User: What is the target, and where does the binder sit?

Reply: It is a DUF642 domain-containing protein from the Telluria group, possibly just one domain of it. The site spans several strands and their neighboring loops, mixing hydrophobic side chains, acidic residues and exposed backbone. The structures and binding outcomes discussed here are all computed, not measured.

User: Here is the target: MKTFLQSLSGAALVLAMASVQATPSVSNAGFETGDFSDWTLSGDADHNLVSGDLPYDGSYSAVFGQSGSAATLSQTLATDAGHNYIVSFWLANLGGSVNNDSTINSVEVLTNDHSIWLYQDKTASDYTKYSLQFTADSANTVLAFKLRHDETFWLLDNVTVIPSIPEPASWLMLGAGLGLLALQRRRS

And here is the starting binder, 89 residues long: MDIIQRILIRFLKALLDKVRSEDAKKEISELEEKIEEMAEKGEDSVDLDDFIEELEQIKKKEKNKEKIEKALDSIGDVLDKIARRKEKK

In silico complex, binder last:
């Protein structure tokens, strides 16, 4: 009885520990330094900046208006080869025409130069959360955003990367346990 | 420099490429310089009514008024969207 309960608790703890991967650290993820510290930016400073005007969260967001070509924002993350991850970010399109001949706009997300998402030629939108899966192929993953906006600006905030954990049976067991507790509370 | 000032400068640079009158080009450049001076002084906002009025004066000097009128409508729509986002905060 004690050995079975200790083994089940030990197995559950080991399974929980084995299923939890180290979360990659995205440095300056919300641009709260007020600049692109810890990111590598290509593109000009007049059109690609960190601004306090229209953050999703906190005090700052990144703003991208590179025209004619894309600016690239990148950061190298520590990952585990063969593991799955979810990159999430908040993105807004200011949209609109400001009397430019070109209406091209795009955001591309890449991991180690492999495109995992292309979003282009969109109209104005409020901040929307996007979540993308990728499989790391090495201990280091270069996460890159390529952003072009020939009319106005993209706004980017709160870039996160977390391990993609399959939905474990433990969530079902947790839900059943909470349900049983709720039923016991109603009868008491 | 705030986002509104950057949008206005981008708009003025695009308009400068489409305007043919040398007097209109000069006034557009002077308006851009005014916005840059405001940014250097730490002044965050442009008085949008004054900005639109100056564009209306430039429109009077330009033969191709239809392009300037379309441009004014477009910048107004963008600025309205920004104002709505700031109110949601």
């Amino acid at each position: 009885m004690k050995t079975f309960l200790q083994s089940l608790s030990g197995a559950a703890l080991v399974l929980a520990m084995a299923s939890v991967q180290a979360t990659p650290s995205v440095s300056n993820a919300g641009f709260e330094t007020g600049d692109f510290s810890d990111w590598t930016l290509s593109g000009d400073a007049d059109h690609n900046l960190v601004s306090g005007d229209l953050p999703y969260d906190g005090s700052y967001s990144a703003v991208f208006g590179q025209s004619g070509s894309a600016a690239t924002l990148s950061q190298t993350l520590a990952t585990d080869a063969g593991h799955n991850y979810i990159v999430s970010f908040w993105l807004a399109n200011l949209g609109g025409s400001v009397n430019n001949d070109s209406t091209i706009n795009s955001v591309e997300v890449l991991t180690n130069d492999h495109s995992i998402w292309l979003y282009q030629d969109k109209t104005a939108s409020d901040y929307t959360k996007y979540s993308l899966q990728f499989t790391a192929d090495s201990a280091n993953t270069v996460l890159a955003f390529k952003l072009r906006h020939d009319e106005t600006f993209w706004l980017l905030d709160n870039v996160t990367v977390i391990p993609s954990i399959p939905e474990p049976a433990s969530w079902l067991m947790l839900g059943a346990g909470l349900g049983l507790l709720a039923l016991q509370r109603r009868r008491s | 420099m705030d986002i509104i000032q950057r949008i206005l400068i981008r708009f003025l640079k695009a308009l400068l490429d489409k305007v043919r009158s040398e007097d209109a080009k000069k006034e557009i450049s002077e308006l851009e310089e005014k916005i840059e001076e405001m940014a250097e002084k730490g002044e965050d906002s442009v008085d949008l009514d004054d900005f639109i009025e100056e564009l209306e004066q430039i429109k009077k000097k330009e033969k191709n008024k239809e392009k300037i009128e379309k441009a004014l409508d477009s910048i107004g729509d963008v600025l309205d969207k920004i104002a709505r986002r700031k109110e949601k905060k």

Helices 1 and 4 of the binder face the target. What do the binder substitutions R10K and A14I do?

Reply: They are predicted to stabilize the complex, so this mutant becomes the template, the best design so far. In helix 1, K10 keeps arginine's hydrogen bonds to the target backbone at G65, H149 and T152, and packs along D150 through F153. I14 reaches target V98 and E151, where alanine made only glancing contact. Either substitution could be responsible.

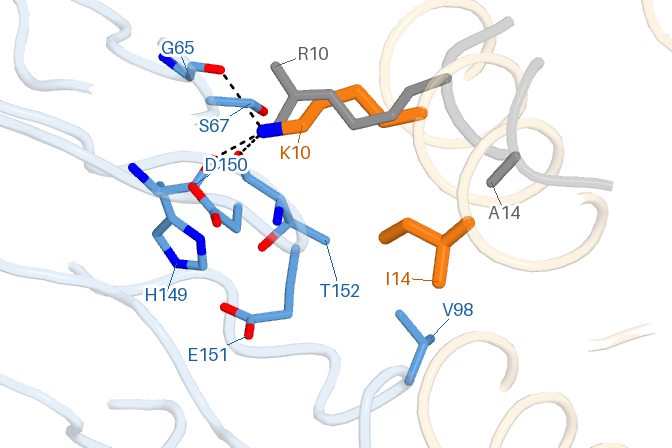
R10K and A14I near target G65, V98 and E151, with old side chains gray, new ones orange and target residues blue. In every panel, a dashed line is a polar contact in that particular model; the text goes by what most predictions agree on, which may be fewer bonds.

User: What about K10R with V78Q?

Reply: The pair is predicted to destabilize the complex greatly, and the template stays. R10 keeps the backbone hydrogen bonds but packs less widely. In helix 4, Q78 adds hydrogen bonds to the backbone of target L94 and G96, yet these may not repay the cost of confining a polar amide where valine sat.

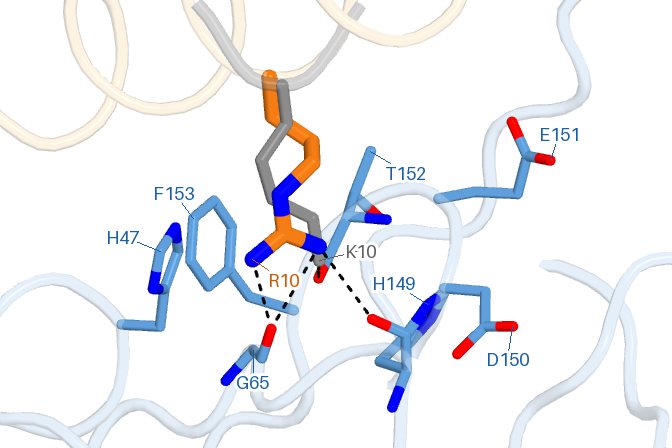
K10R beside target G65, H149 and T152.

User: And I7L, K10T and I75V?

Reply: Strong destabilization is predicted, with no reliable binding pose, so the new contacts are unknown. In the template, I7 rests on target F153 and I75 grazes T152. Threonine is probably too short for K10's hydrogen bonds, but its share of the loss is unclear.

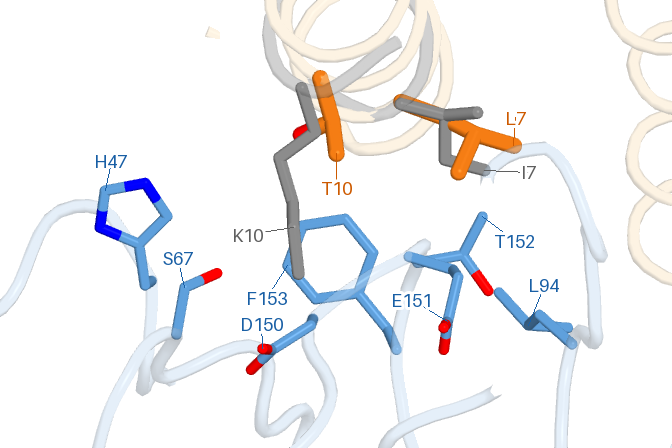
K10T and I7L laid onto the template's pose, near target T152 and F153.

User: How does R6M, I7V and R85L fare?

Reply: This mutant is predicted to stabilize the complex greatly and becomes the template. M6 loses a hydrogen bond to target D46 but stays on L49 and F153, and V7 still meets F153. In helix 4, L85 gives up a salt bridge to target D126, keeps L54 and adds Y127. Nonpolar side chains plausibly suit these hydrophobic patches better than arginines, though the three effects cannot be separated.

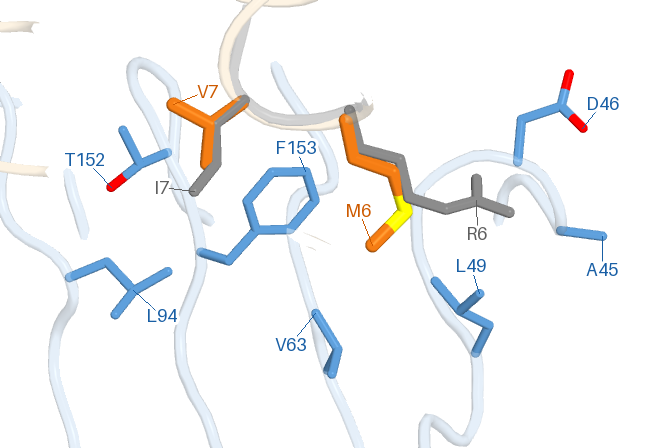
R6M and I7V near target D46, L49 and F153.

User: What happens with K70D and K88T?

Reply: Predicted stability is about the same, so the template stands. Position 70 in helix 4 stops packing against target N100, and position 88 in the tail loses its salt bridge to target D126. Both contacts appear dispensable.

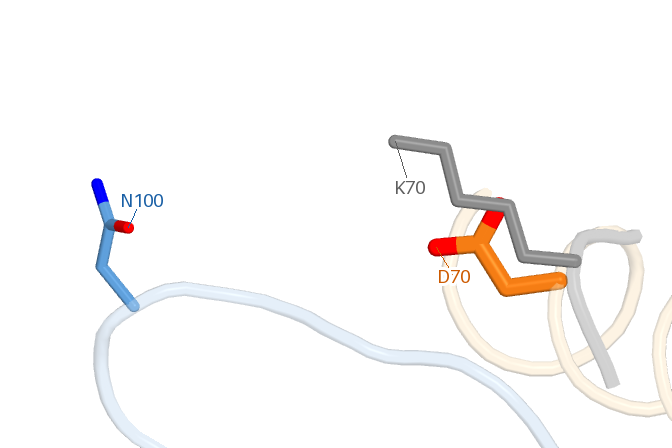
K70D near target N100.

User: And D2Q with K70P?

Reply: The complex is predicted to be about as stable as before. Q2 removes a negative charge beside target D53 and packs against it, while P70 only brushes the target loop around N99. Neither is carried forward.

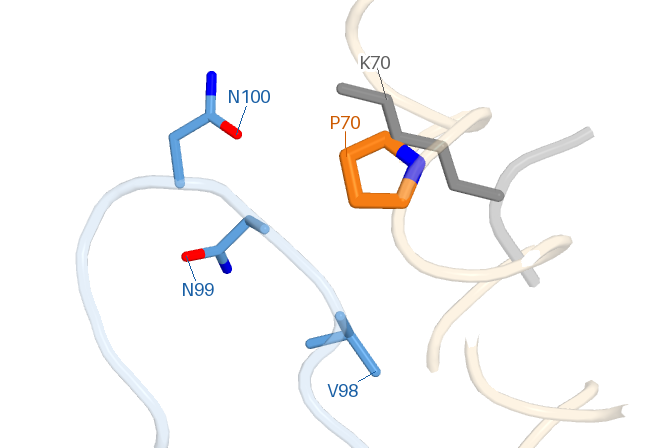
K70P near target V98, N99 and N100.

User: What of K10E, F11E, K67S and K81A?

Reply: They are predicted to leave stability essentially unchanged, and the template is kept. E10 replaces lysine's hydrogen bonds with one to target H47, E11 loses the packing on target V98, and A81 loses the salt bridge to target D126. S67 makes no lasting contact. Binder S74 gains some packing, but the contacts do not explain why so much loss is tolerated.

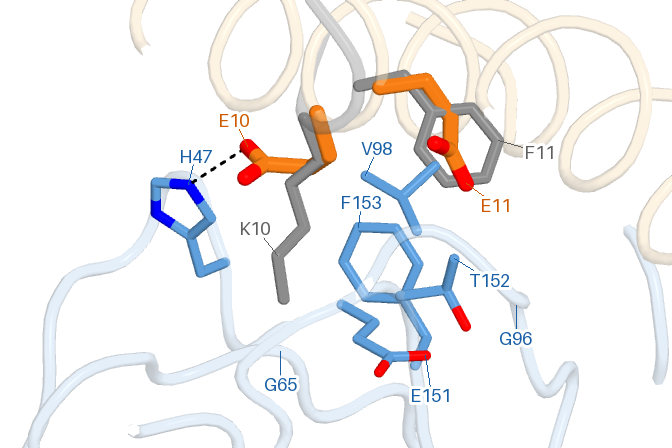
K10E and F11E near target H47, V98 and T152.

User: How about D2Y, K67Q, L85I and K89N?

Reply: No real change in stability is predicted, and none is adopted. I85 covers target L54 and Y127 as leucine does, suggesting either branched hydrophobe fits. Q67 gains a hydrogen bond to target N100, N89 shifts from target P55 to Y56, and Y2 hardly reaches the target.

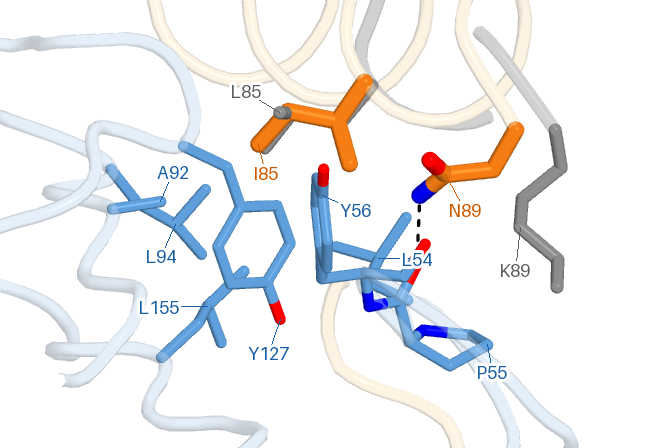
L85I and K89N near target L54, P55, Y56 and Y127.

User: And I3M with K13R?

Reply: These are predicted to be neutral, leaving the template in place. M3 keeps its backbone hydrogen bond to target D53 and trades L94 for V63 within the same hydrophobic patch. R13 adds a hydrogen bond to target H47, with no evident net benefit.

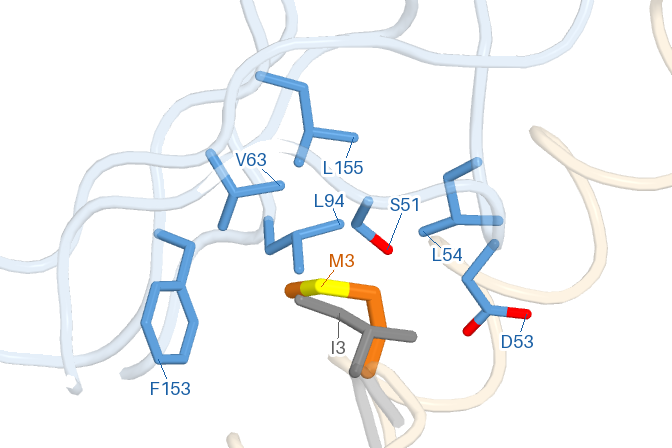
I3M among target D53, L54, V63 and L94.

User: What do M6A, K67H and K89R do?

Reply: The prediction shows neither stabilization nor destabilization, so the template holds. A6 loses target L49 but still touches F153, which suggests that methionine's length is not essential. H67 stays marginal, and R89 repeats lysine's contacts with target P55 and G58.

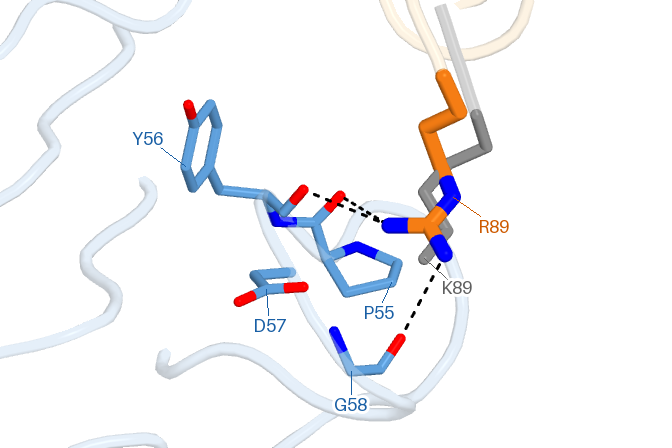
K89R beside target P55 and G58.

User: What about I14A, K67R, K81R and L85N?

Reply: Together they are predicted to destabilize the complex and are dropped. A14 keeps target V98 but loses E151, and N85 no longer packs on target L54 and Y127. R81 preserves lysine's contacts and R67 remains peripheral, so lost packing at 14 or 85 is the likelier cause.

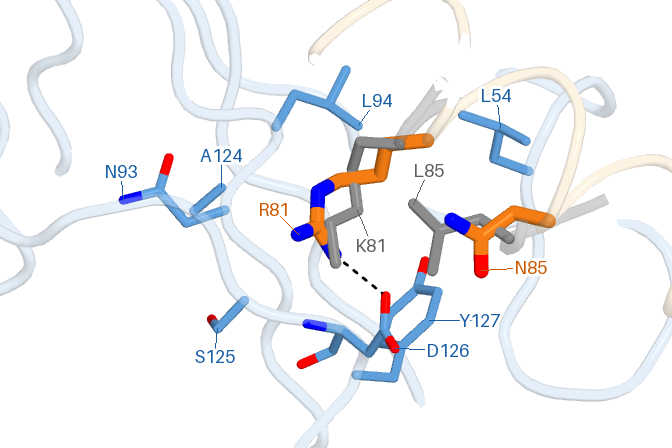
K81R and L85N near target L54, D126 and Y127.

User: And I3M, V7F and K10N?

Reply: A large destabilization is predicted, and the template remains. N10 loses all of lysine's hydrogen bonds, while F7 pushes a bulky ring against target T152 and F153. Since I3M and K10E each appeared in neutral mutants, crowding at 7 is a reasonable suspect.

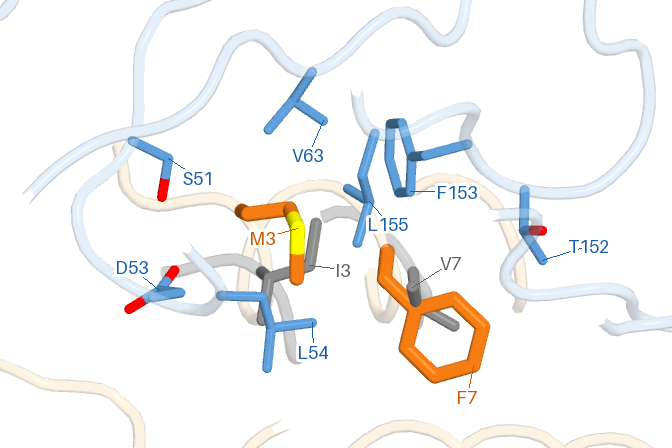
I3M and V7F near target L54, T152 and F153.

User: How does I14M, K81L and L85N turn out?

Reply: It is predicted to destabilize the complex and is set aside. M14 retains target V98 and E151, L81 loses the salt bridge to target D126, and N85 again sits loosely by target L54 and Y127. That bridge was lost earlier without net harm, which points toward the small, polar residue at 85.

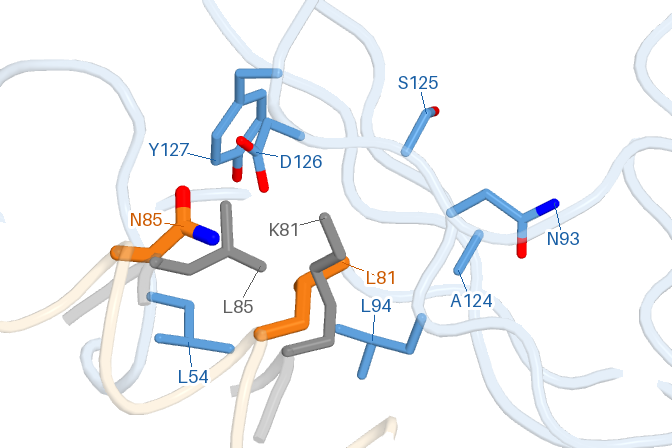
K81L and L85N near target L54, L94, D126 and Y127.

User: What about F11Y, S74A and K81R?

Reply: Stability is predicted to hold steady, so there is no new template. Y11 gains a hydrogen bond to the backbone of target G96, A74 loses one to target S97, and R81 behaves like lysine. The changes may offset each other or simply matter little.

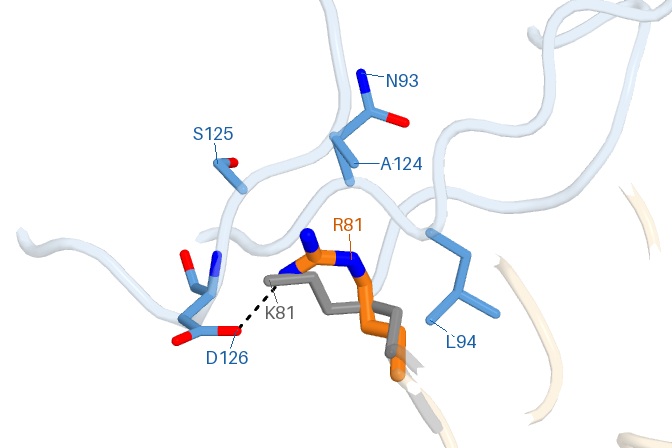
K81R beside target L94, A124 and D126.

User: And V7Y, K18Y, V78A and K89N?

Reply: This mutant is predicted to destabilize the complex severely and is discarded. Y7 puts another large ring against target T152 and F153, while A78 nearly loses valine's contact with T152. Y18 gains a hydrogen bond to target N99, and N89 loses one to target G58. Too much bulk at 7, too little at 78, or both could explain the result.

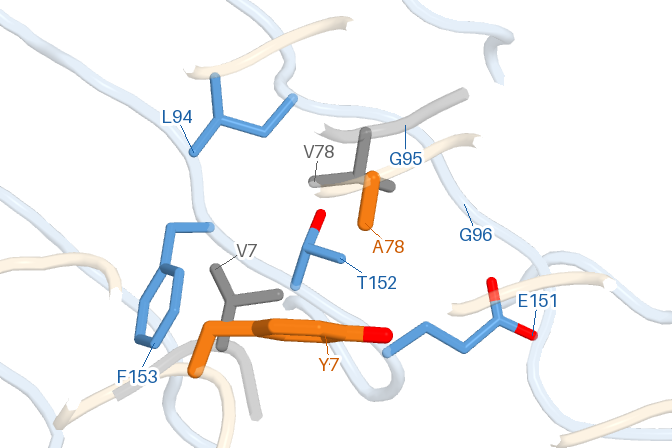
V7Y and V78A near target T152 and F153.

User: What happens with I3M, M6V and V78T?

Reply: The complex is predicted to be far less stable, so the template is retained. M3 stays in its hydrophobic patch, and V6 loses target L49, as alanine did without net harm. T78 swaps packing on target T152 for a hydrogen bond to L94's backbone. Threonine is shaped like valine, so polarity at 78 may be the problem, though valine's weak helix preference at 6 could contribute.

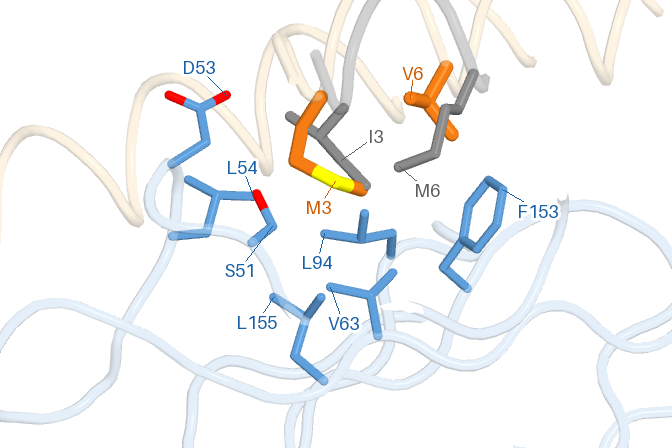
I3M and M6V near target L54, V63 and F153.

User: How about D2R, F11Y, D77E and K89R?

Reply: These are predicted to stabilize the complex, giving a new template. R2 makes a backbone hydrogen bond to target D53, and binder M1 now packs on D53 and L54. Y11 keeps phenylalanine's contacts with target V98 and T152, while E77 and R89 make no persistent contact. A positive charge near D53 may help, but no mutant isolates it.

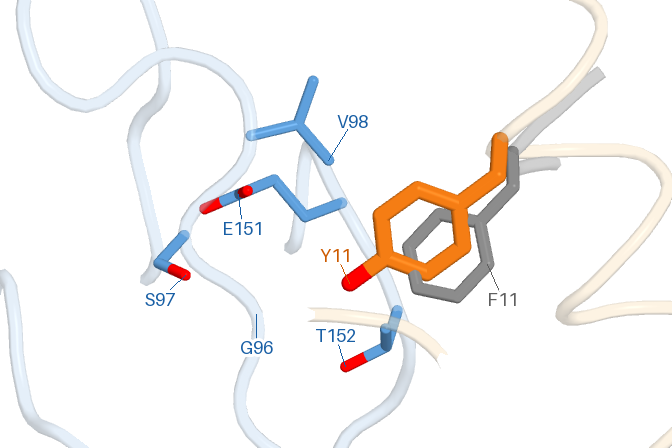
F11Y near target V98 and T152.

User: And M1L, R2K, K10R and R84H?

Reply: Little change in stability is predicted, and the template stays. L1 loses target L54, K2 keeps the bond to target D53, and H84 adds one to target D126. R10 still hydrogen-bonds to the target backbone, now at G65, H149 and D150. Its tolerance here suggests that V78Q drove the earlier loss with K10R.

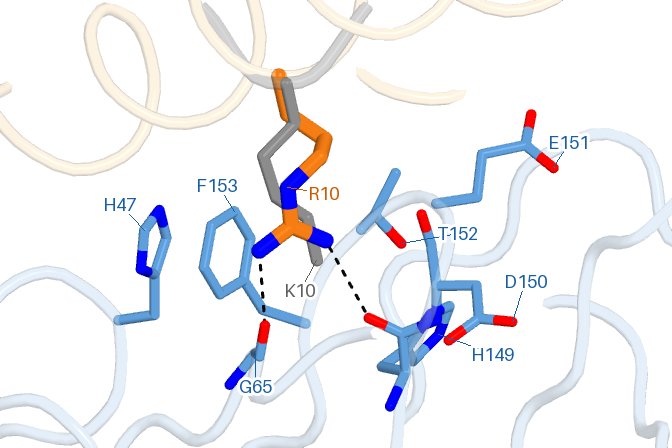
K10R near target G65, H149 and D150.

User: Which design is best overall?

Reply: The current template, which is predicted to form a far more stable complex than the starting binder, with a confidently modelled interface. It carries D2R, R6M, I7V, R10K, F11Y, A14I, D77E, R85L and K89R.

Its sequence is: MRIIQMVLIKYLKILLDKVRSEDAKKEISELEEKIEEMAEKGEDSVDLDDFIEELEQIKKKEKNKEKIEKALDSIGEVLDKIARLKEKR

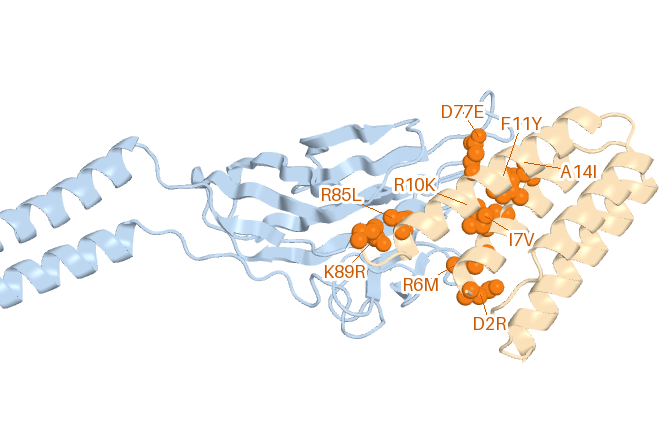
The whole final complex, with the target pale blue, the binder pale orange and side chains that differ from the start as orange spheres.

User: So what does this target want from a binder?

Reply: The predictions favor hydrophobic packing from helices 1 and 4, although every substitution was assessed alongside others. In helix 1, they favor isoleucine or methionine at 3 against target L54 and V63, methionine or alanine at 6, and a compact valine at 7 against target F153. Lysine at 10 reaches the target backbone at G65, H149 and T152, though arginine and even glutamate can be tolerated. An aromatic at 11 and isoleucine at 14 cover target V98, and a basic residue at 2 may suit target D53.

In helix 4, they favor valine at 78 by target T152, the unchanged I82 on target L54 and L94, and leucine or isoleucine at 85 on target L54 and Y127. Positions 67, 70, 88 and 89 appear permissive. The predictions argue against aromatic rings at 7, polar or smaller residues at 78, asparagine at 85, and giving up snug nonpolar packing for an extra hydrogen bond.